Q: The target is a carrier domain-containing protein from Parachlamydiaceae, possibly just one domain of it, and the binder is a nanobody.

Target sequence: MPSSQSIELVIQTIQEVTQEQQKAFTPLKADTRILTDTSLDSLDLAIVVVKLEEKSGKDPFKNGFIPFSTIEELATLYDN

Starting nanobody: EVQLVESGGGLVQAGGSLRLSCVASGIEGIPVFMAWYRQPPGNERDWVATILGPLTYYADSVKGRFTVSRDNAKNTLYLQMNSLEPEDTATYYCWDFEREIWGQGTLVTVSS

Structure prediction before any mutation:
């Protein structure tokens, strides 16, 4: 299970991108599927990933792509 | 119904180049979150490259030789393969992360 800090980081980042892209806010929780349960499209998700790398200083995909669909799956990749 | 169709495979000499195409039908445009995988004969399907919007990621074995790209006007995802080696011989598949669908595959054979 990812830490609550990592889940909060992902949620905050999704909220930032949602605001910046002027899209509708939706409820966000650990099992939220990012591309189906939110207003974000795949381009927005790319921005989320860039922001997470900037905020965390991590590139969880440098040794291979790890698939994700949900907030908790993405958060696990950035867990300390 | 959304379908992915790969093409561009064939027989090529070691050191050569090929460009693979993946065309999406049943939706407008090519999805922005996609990957290329490959299955060498008698082996498991291995990840090759991922594109997520402007972000690209590559397996270590193909870095510097392969480039993934999109052409939105043609609804096509490309894999440019340079400096091909016999170890690159495989059936290549495209994958749509959002819809979780595979294409049918296109065979690449690299001869020494």
């Amino acid at each position: 299970m990812p830490s609550s800090q990592s889940i909060e980081l992902v949620i905050q980042t999704i909220q930032e991108v949602t605001q910046e892209q002027q899209k509708a806010f939706t409820p966000l929780k650990a099992d939220t599927r990012i591309l189906t349960d939110t207003s974000l499209d795949s381009l927005d998700l790319a921005i989320v990933v860039v922001k997470l790398e900037e905020k965390s200083g991590k590139d969880p995909f440098k040794n291979g792509f790890i698939p994700f669909s949900t907030i908790e799956e993405l958060a696990t990749l950035y867990d300390n | 119904e959304v379908q992915l169709v790969e093409s561009g495979g064939g027989l090529v000499q070691a050191g050569g180049s090929l460009r693979l195409s993946c065309v999406a039908s049943g939706i407008e445009g090519i999805p922005v979150f996609m990957a290329w995988y490959r299955q060498p004969p008698g082996n498991e399907r291995d990840w090759v490259a991922t594109i997520l919007g402007p972000l690209t990621y590559y397996a270590d074995s193909v870095k510097g030789r392969f480039t993934v790209s999109r052409d939105n006007a043609k609804n096509t995802l490309y894999l440019q393969m340079n400096s091909l080696e016999p170890e690159d011989t495989a059936t290549y598949y495209c994958w749509d992360f959002e819809r979780e669908i595979w294409g049918q595959g296109t065979l690449v054979t690299v001869s020494s």

Where do they meet?

A: At a largely hydrophobic site that includes the target's helix from Ser42 to Val50 and its loop from Phe61 to Ser69, with Arg33, Leu35 and Thr36 alongside. Numbering is sequential along each chain and follows no antibody scheme. All structures and outcomes here are computed predictions, and real binding may differ.

Q: In the binder's CDR3, Phe97 rests on target Phe65 and Pro67, and Glu98 on target Leu35. What does F97Y+E98I do?

A: It brings a large predicted loss, so the starting design remains the parent sequence, the best so far on which variants are built. No reliable pose emerges, and neither replacement can be blamed alone.

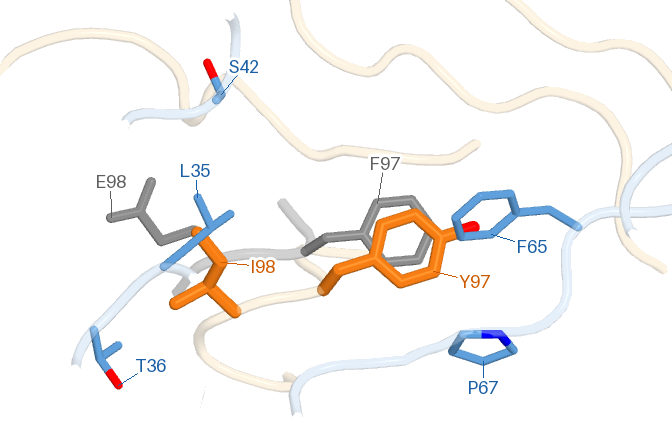
F97Y+E98I near target Leu35, Phe65 and Pro67, with old side chains gray, new ones orange and target residues blue. Each close-up shows one of several predicted models, with close polar atoms joined by dashes; only those that persist from model to model count as bonds in the text.

Q: Y57F+E98L changes Glu98 together with CDR2's Tyr57, which contacts target Phe61 and Phe65. How does it fare?

A: This variant is far inferior by the score and cannot be placed with confidence. Both replacements remove polar groups, but the contacts do not reveal the cause.

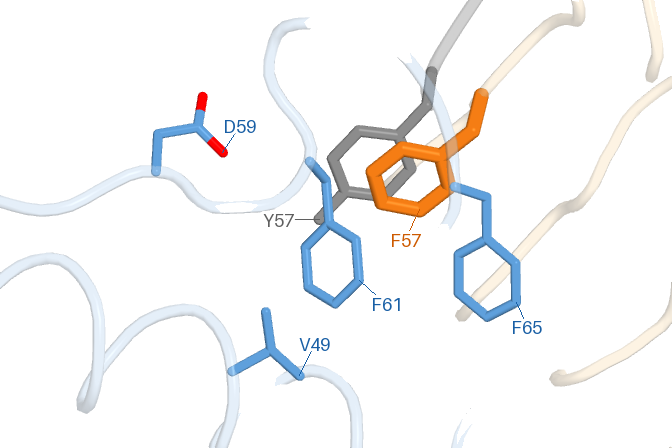
Y57F beside target Val49, Phe61 and Phe65.

Q: In CDR1, Val32 touches target Ser42 and Leu43, while Phe33 meets target Leu45, Phe65 and Phe68. What about V32D+F33Y?

A: A large predicted gain makes this the new parent sequence. Binder Asp32 hydrogen-bonds to target Ser42. Binder Tyr33 lies against target Leu35, Phe65 and Phe68 and hydrogen-bonds to the backbone of Phe68. CDR2's contacts also shift, with Pro54 now meeting target Leu43 and Ala46. Adding hydrogen bonds while keeping an aromatic ring probably helps, though the credit cannot be divided.

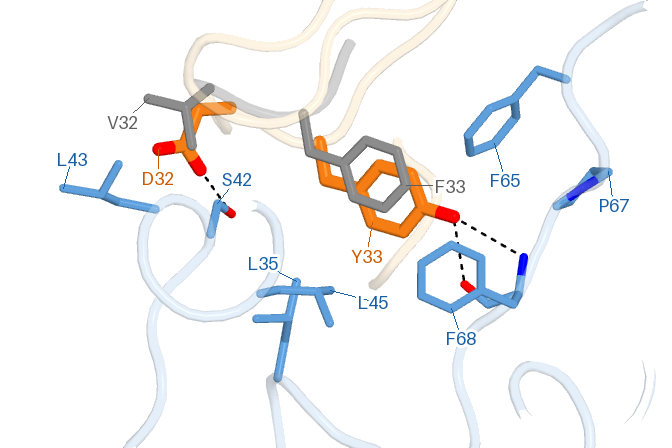
V32D+F33Y among target Leu35, Ser42, Phe65 and Phe68.

Q: Binder Glu98 now touches target Leu35 and makes a backbone hydrogen bond to target Arg33. What if E98D shortens it?

A: The result is a predicted loss. Asp98 keeps both contacts and adds a salt bridge to target Arg33 and a hydrogen bond to target Thr36, so the contacts leave the outcome unexplained.

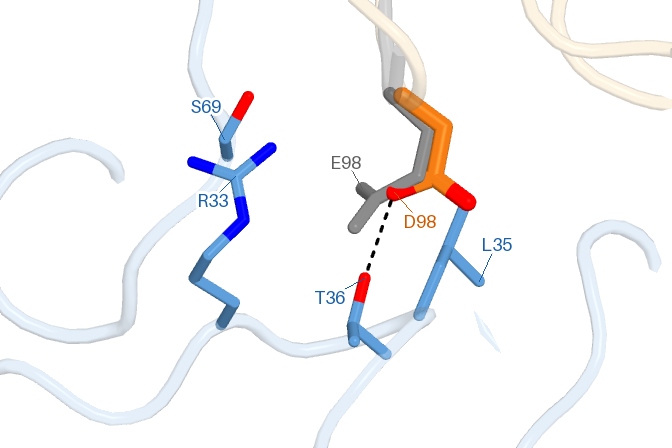
E98D with target Arg33, Leu35 and Thr36.

Q: D32S+L52P replaces the aspartate bonded to target Ser42 and the CDR2 leucine lying on target Leu45 and Ala46. What follows?

A: A large predicted loss, with no dependable pose. Proline might distort CDR2, and serine might not reproduce the aspartate's bond, but the effects are not separated.

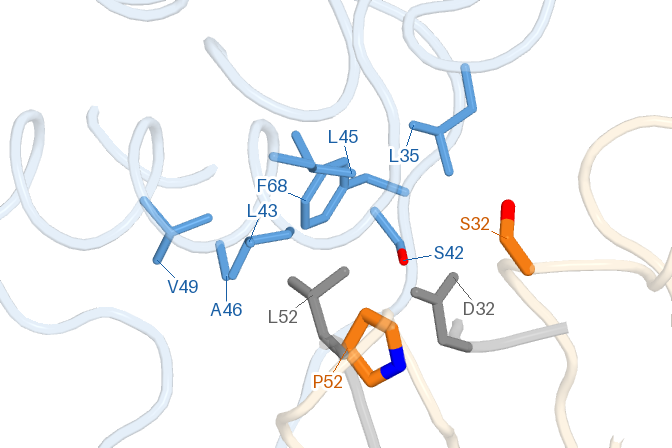
D32S+L52P near target Ser42, Leu45 and Ala46.

Q: Binder Leu55 sits against target Ala46 and Val49. How does L55V compare?

A: By the score, it is far inferior. Val55 has no lasting target contact, and binder Pro54 loses target Ala46, while binder Glu98 loses its bond to target Arg33. Valine is probably too short to reach the helix.

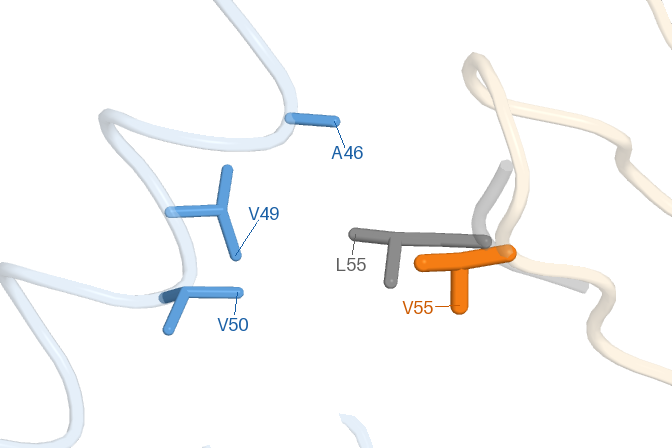
L55V facing target Ala46, Val49 and Val50.

Q: Y33W enlarges the binder ring that meets target Leu35, Phe65 and Phe68. What is predicted?

A: A large loss. Trp33 keeps those neighbors and adds target Leu45, but the hydrogen bond to the Phe68 backbone disappears, and binder Pro54 leaves the helix. Tyrosine's hydroxyl and fit seem to matter more than extra hydrophobic surface.

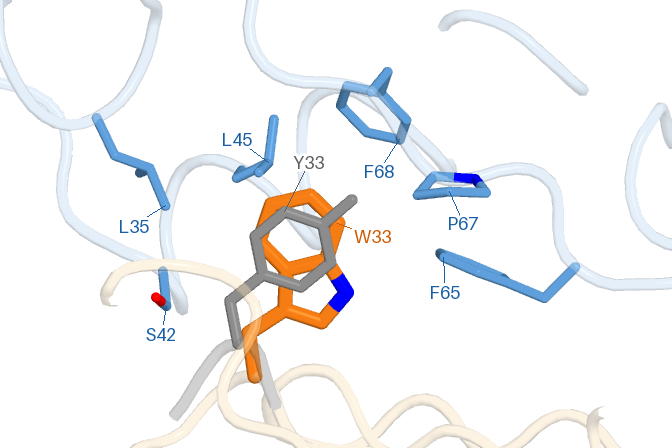
Y33W among target Leu35, Leu45, Phe65 and Phe68.

Q: And L55S+Y57V, where the leucine touches target Ala46 and Val49, and the tyrosine target Phe61 and Phe65?

A: That variant is far inferior by the score, and its placement is uncertain. Shrinking both side chains plausibly removes too much nonpolar contact with the target's helix and loop.

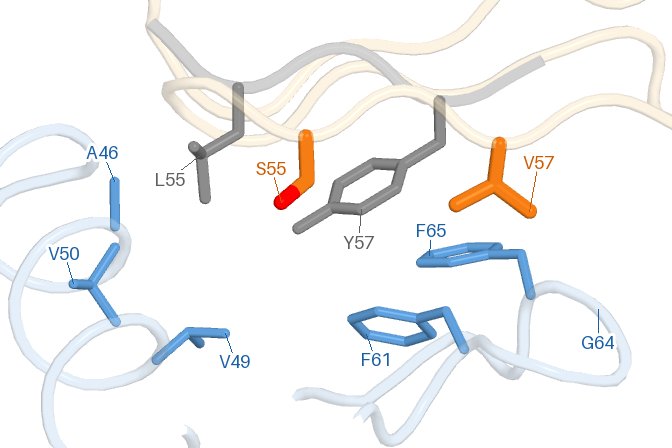
L55S+Y57V opposite target Ala46, Val49, Phe61 and Phe65.

Q: What does L52Q do on its own to the leucine covering target Leu45 and Ala46?

A: It causes a large predicted loss, leaving no trustworthy pose. A polar amide probably suits this nonpolar patch poorly, since burying it costs hydrogen bonds to water.

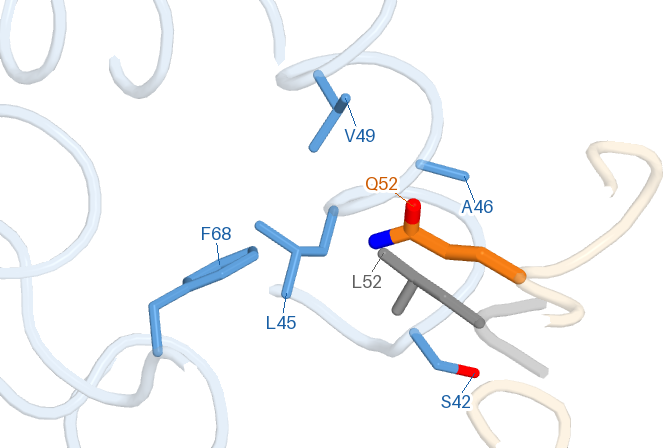
L52Q beside target Leu45, Ala46 and Phe68.

Q: Binder Tyr33 contacts target Leu35, Phe65 and Phe68, and binder Phe97 contacts target Phe65 and Pro67. How about Y33E+F97K?

A: The predicted loss is large, and no clear binding arrangement emerges. The likely difficulty is that two charged side chains replace aromatic rings against a hydrophobic loop.

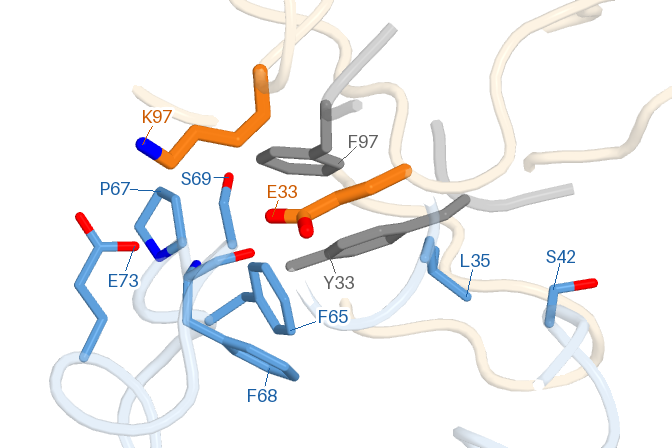
Y33E+F97K around target Phe65, Pro67 and Phe68.

Q: D32Y puts a ring where binder Asp32 hydrogen-bonds to target Ser42. Does it matter?

A: The score is essentially unchanged, and the parent sequence keeps Asp32. Tyr32 leans on target Leu43 instead, while binder Pro54 loses that contact. New packing may offset the missing hydrogen bond.

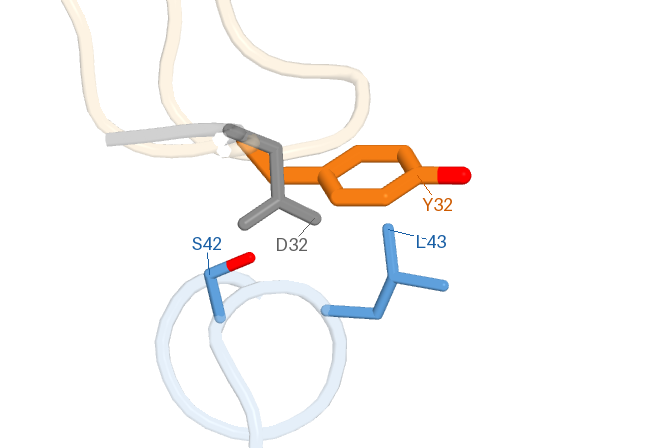
D32Y next to target Ser42 and Leu43.

Q: CDR2's Pro54 touches target Leu43 and Ala46. What comes of P54F?

A: It is far superior by the score and joins the parent sequence. Phe54 spreads over target Ala46, Ile47 and Val50, and binder Leu52 gains target Phe68. The broad ring probably covers the helix's hydrophobic face more fully than proline can.

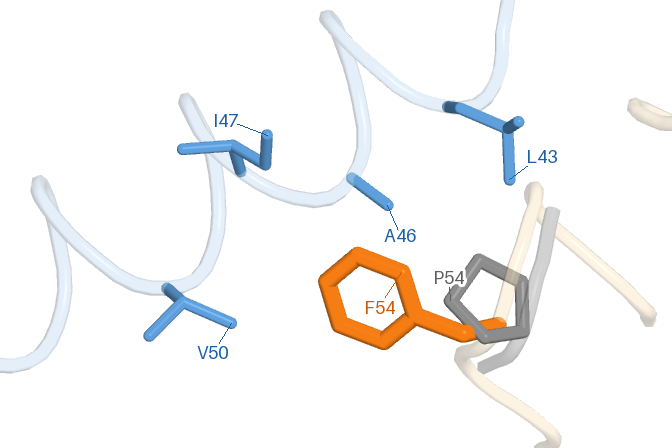
P54F against target Leu43, Ala46, Ile47 and Val50.

Q: In this parent sequence, Glu98 makes a backbone hydrogen bond to target Arg33. What does E98I do alone?

A: It comes out about level, so Glu98 stays. Ile98 trades that bond for contact with target Leu35, suggesting that a charge is not essential here.

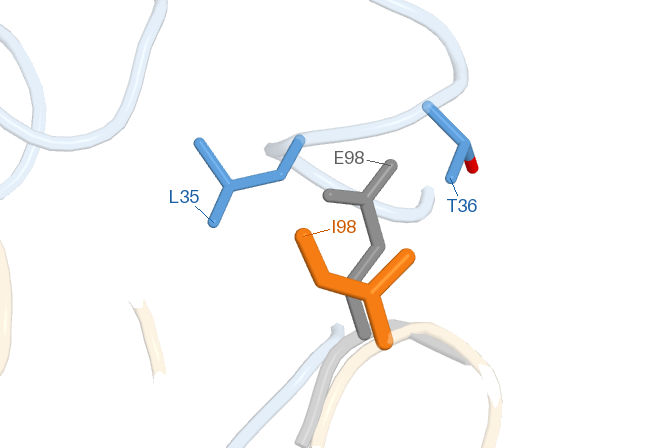
E98I near target Leu35 and Thr36.

Q: Binder Gly29 has no stable target contact, while binder Phe97 still meets target Phe65 and Pro67. How does G29A+F97Y fare?

A: It gives a predicted gain, and both replacements are carried forward. Ala29 makes no stable contact either, and Tyr97 keeps the same partners, so the contacts offer no explanation. Alanine might stiffen CDR1, but neither replacement is isolated. F97Y also appears in the earlier large loss with E98I, so the surrounding sequence seems to matter.

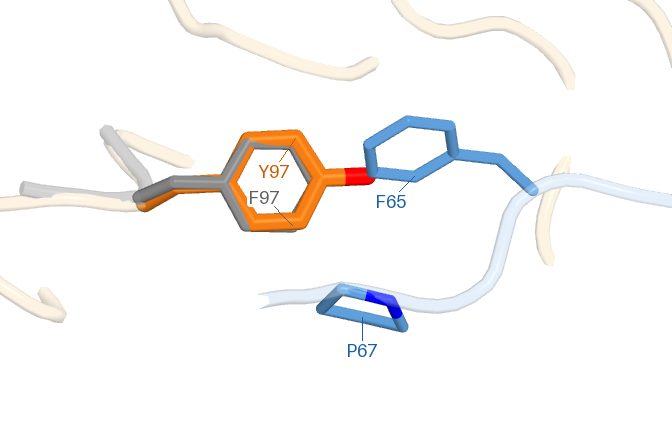
F97Y beside target Phe65 and Pro67.

Q: Binder Tyr33 now touches target Leu35 and Phe65 and bonds to the target's Phe68 backbone. What happens with Y33N?

A: There is a large predicted loss, without a credible pose. Asparagine can form hydrogen bonds, but it probably lacks the reach and packing surface of tyrosine.

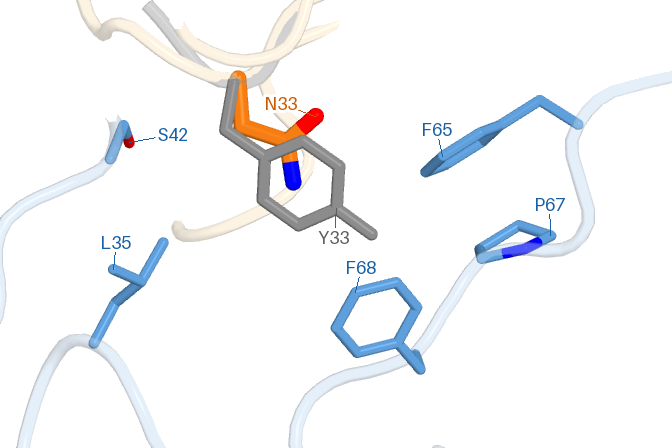
Y33N among target Leu35, Phe65 and Phe68.

Q: T50V swaps a hydroxyl for a methyl where binder Thr50 meets target Phe65. What is the effect?

A: The variant is inferior by the score. The valine still touches Phe65, so no lost contact accounts for it. Threonine's hydroxyl might serve a purpose within the nanobody.

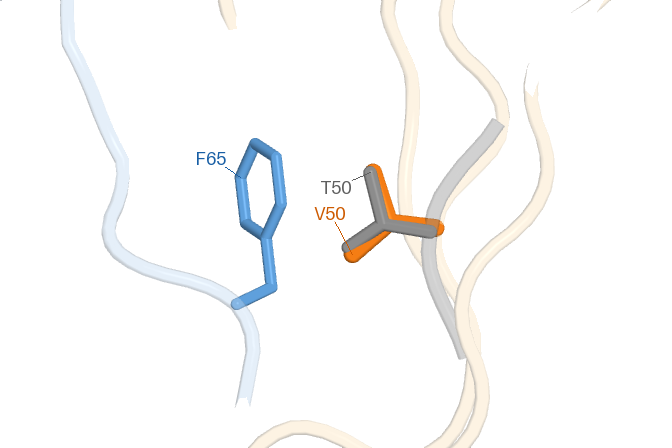
T50V next to target Phe65.

Q: Binder Gly53 only grazes target Ser42, Leu43 and Ala46, while binder Tyr57 lies on target Phe61 and Phe65. What of G53D+Y57L?

A: A predicted loss results. Asp53 contacts target Ser42 and Leu43, and Leu57 keeps both phenylalanines, but binder Leu52 loses target Phe68. Giving up either glycine's flexibility or tyrosine's ring could be responsible.

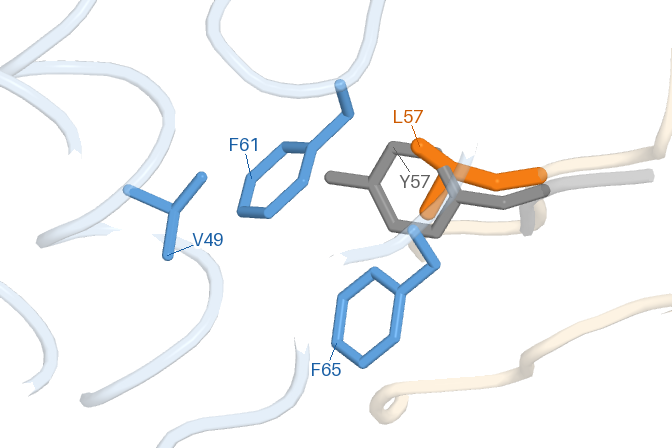
Y57L facing target Val49, Phe61 and Phe65.

Q: D32N+F54I changes the aspartate bonded to target Ser42 and the ring covering target Ala46, Ile47 and Val50. How does it compare?

A: It is far inferior by the score. Asn32 touches Ser42 without the hydrogen bond, and Ile54 only brushes Ala46. Both replacements plausibly loosen the modelled hold on the helix.

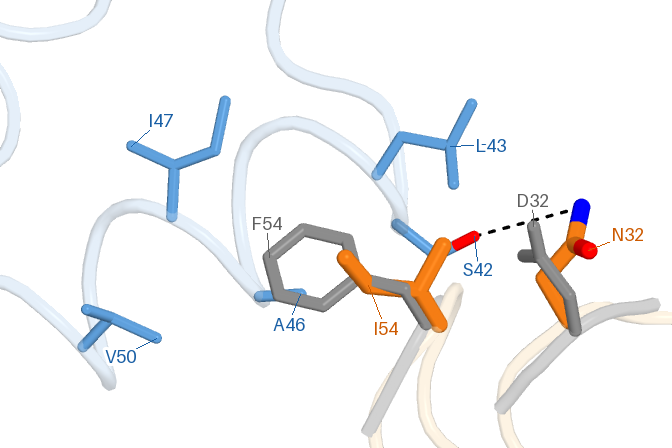
D32N+F54I along target Ser42, Ala46, Ile47 and Val50.

Q: F54M+L55V changes that same ring and binder Leu55, now on target Ala46, Val49 and Val50. What is the outcome?

A: It shows a large predicted loss. Met54 just skims target Leu43, Val55 makes no persistent contact, and binder Asp32 loses its bond to target Ser42. A salt bridge gained between binder Glu100 and target Arg33 apparently cannot make up for the lost helix contacts.

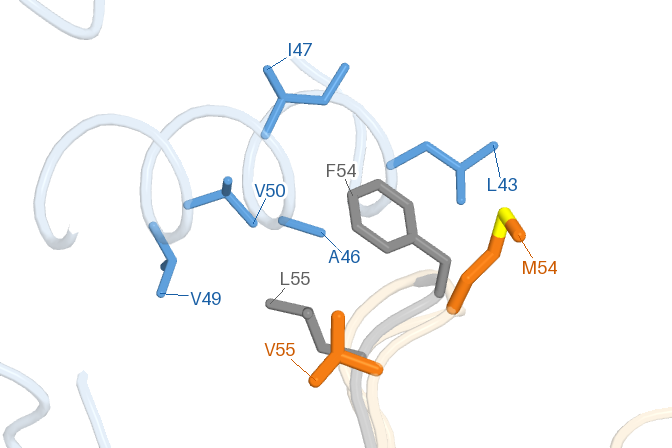
F54M+L55V opposite target Leu43, Ala46, Val49 and Val50.

Q: Which design is best overall?

A: The one carrying G29A+V32D+F33Y+P54F+F97Y. It is far superior to the start by the score, and its interface is confidently predicted.

Final sequence: EVQLVESGGGLVQAGGSLRLSCVASGIEAIPDYMAWYRQPPGNERDWVATILGFLTYYADSVKGRFTVSRDNAKNTLYLQMNSLEPEDTATYYCWDYEREIWGQGTLVTVSS

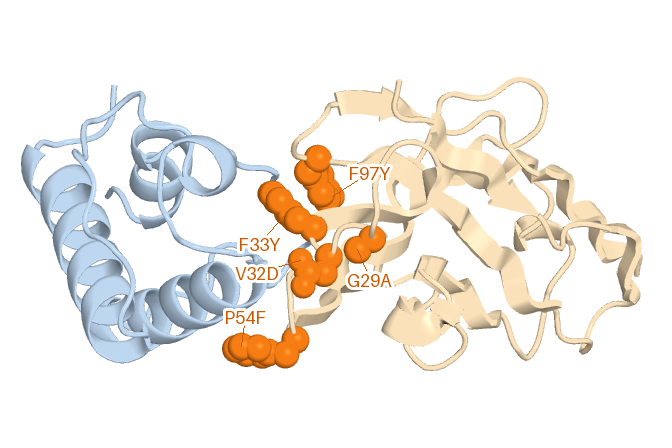
The whole final complex, with the target pale blue, the binder pale orange and side chains that differ from the start as orange spheres.

Q: So what does this target want from a binder?

A: The predictions favor hydrophobic coverage of both helix and loop. Binder Leu52, Phe54 and Leu55 cover the target helix from Leu45 to Val50, with the ring at 54 the clearest single gain. Binder Tyr33, Trp47, Thr50, Tyr57 and Tyr97 surround target Phe65.

They also favor well-placed polar groups. Tyrosine at binder position 33 combines a ring with a hydrogen bond to the target's Phe68 backbone. Binder Asp32 bonds to target Ser42, although tyrosine does about as well there. In the final model, binder Glu98 pairs with target Arg33 and Thr36, yet isoleucine is tolerated in an earlier parent sequence, whereas aspartate is disfavored.

The predictions argue against shortening binder Leu55, putting glutamine at 52 or valine at 50, exchanging Tyr33 for tryptophan or asparagine, and replacing the rings around target Phe65 with charged side chains.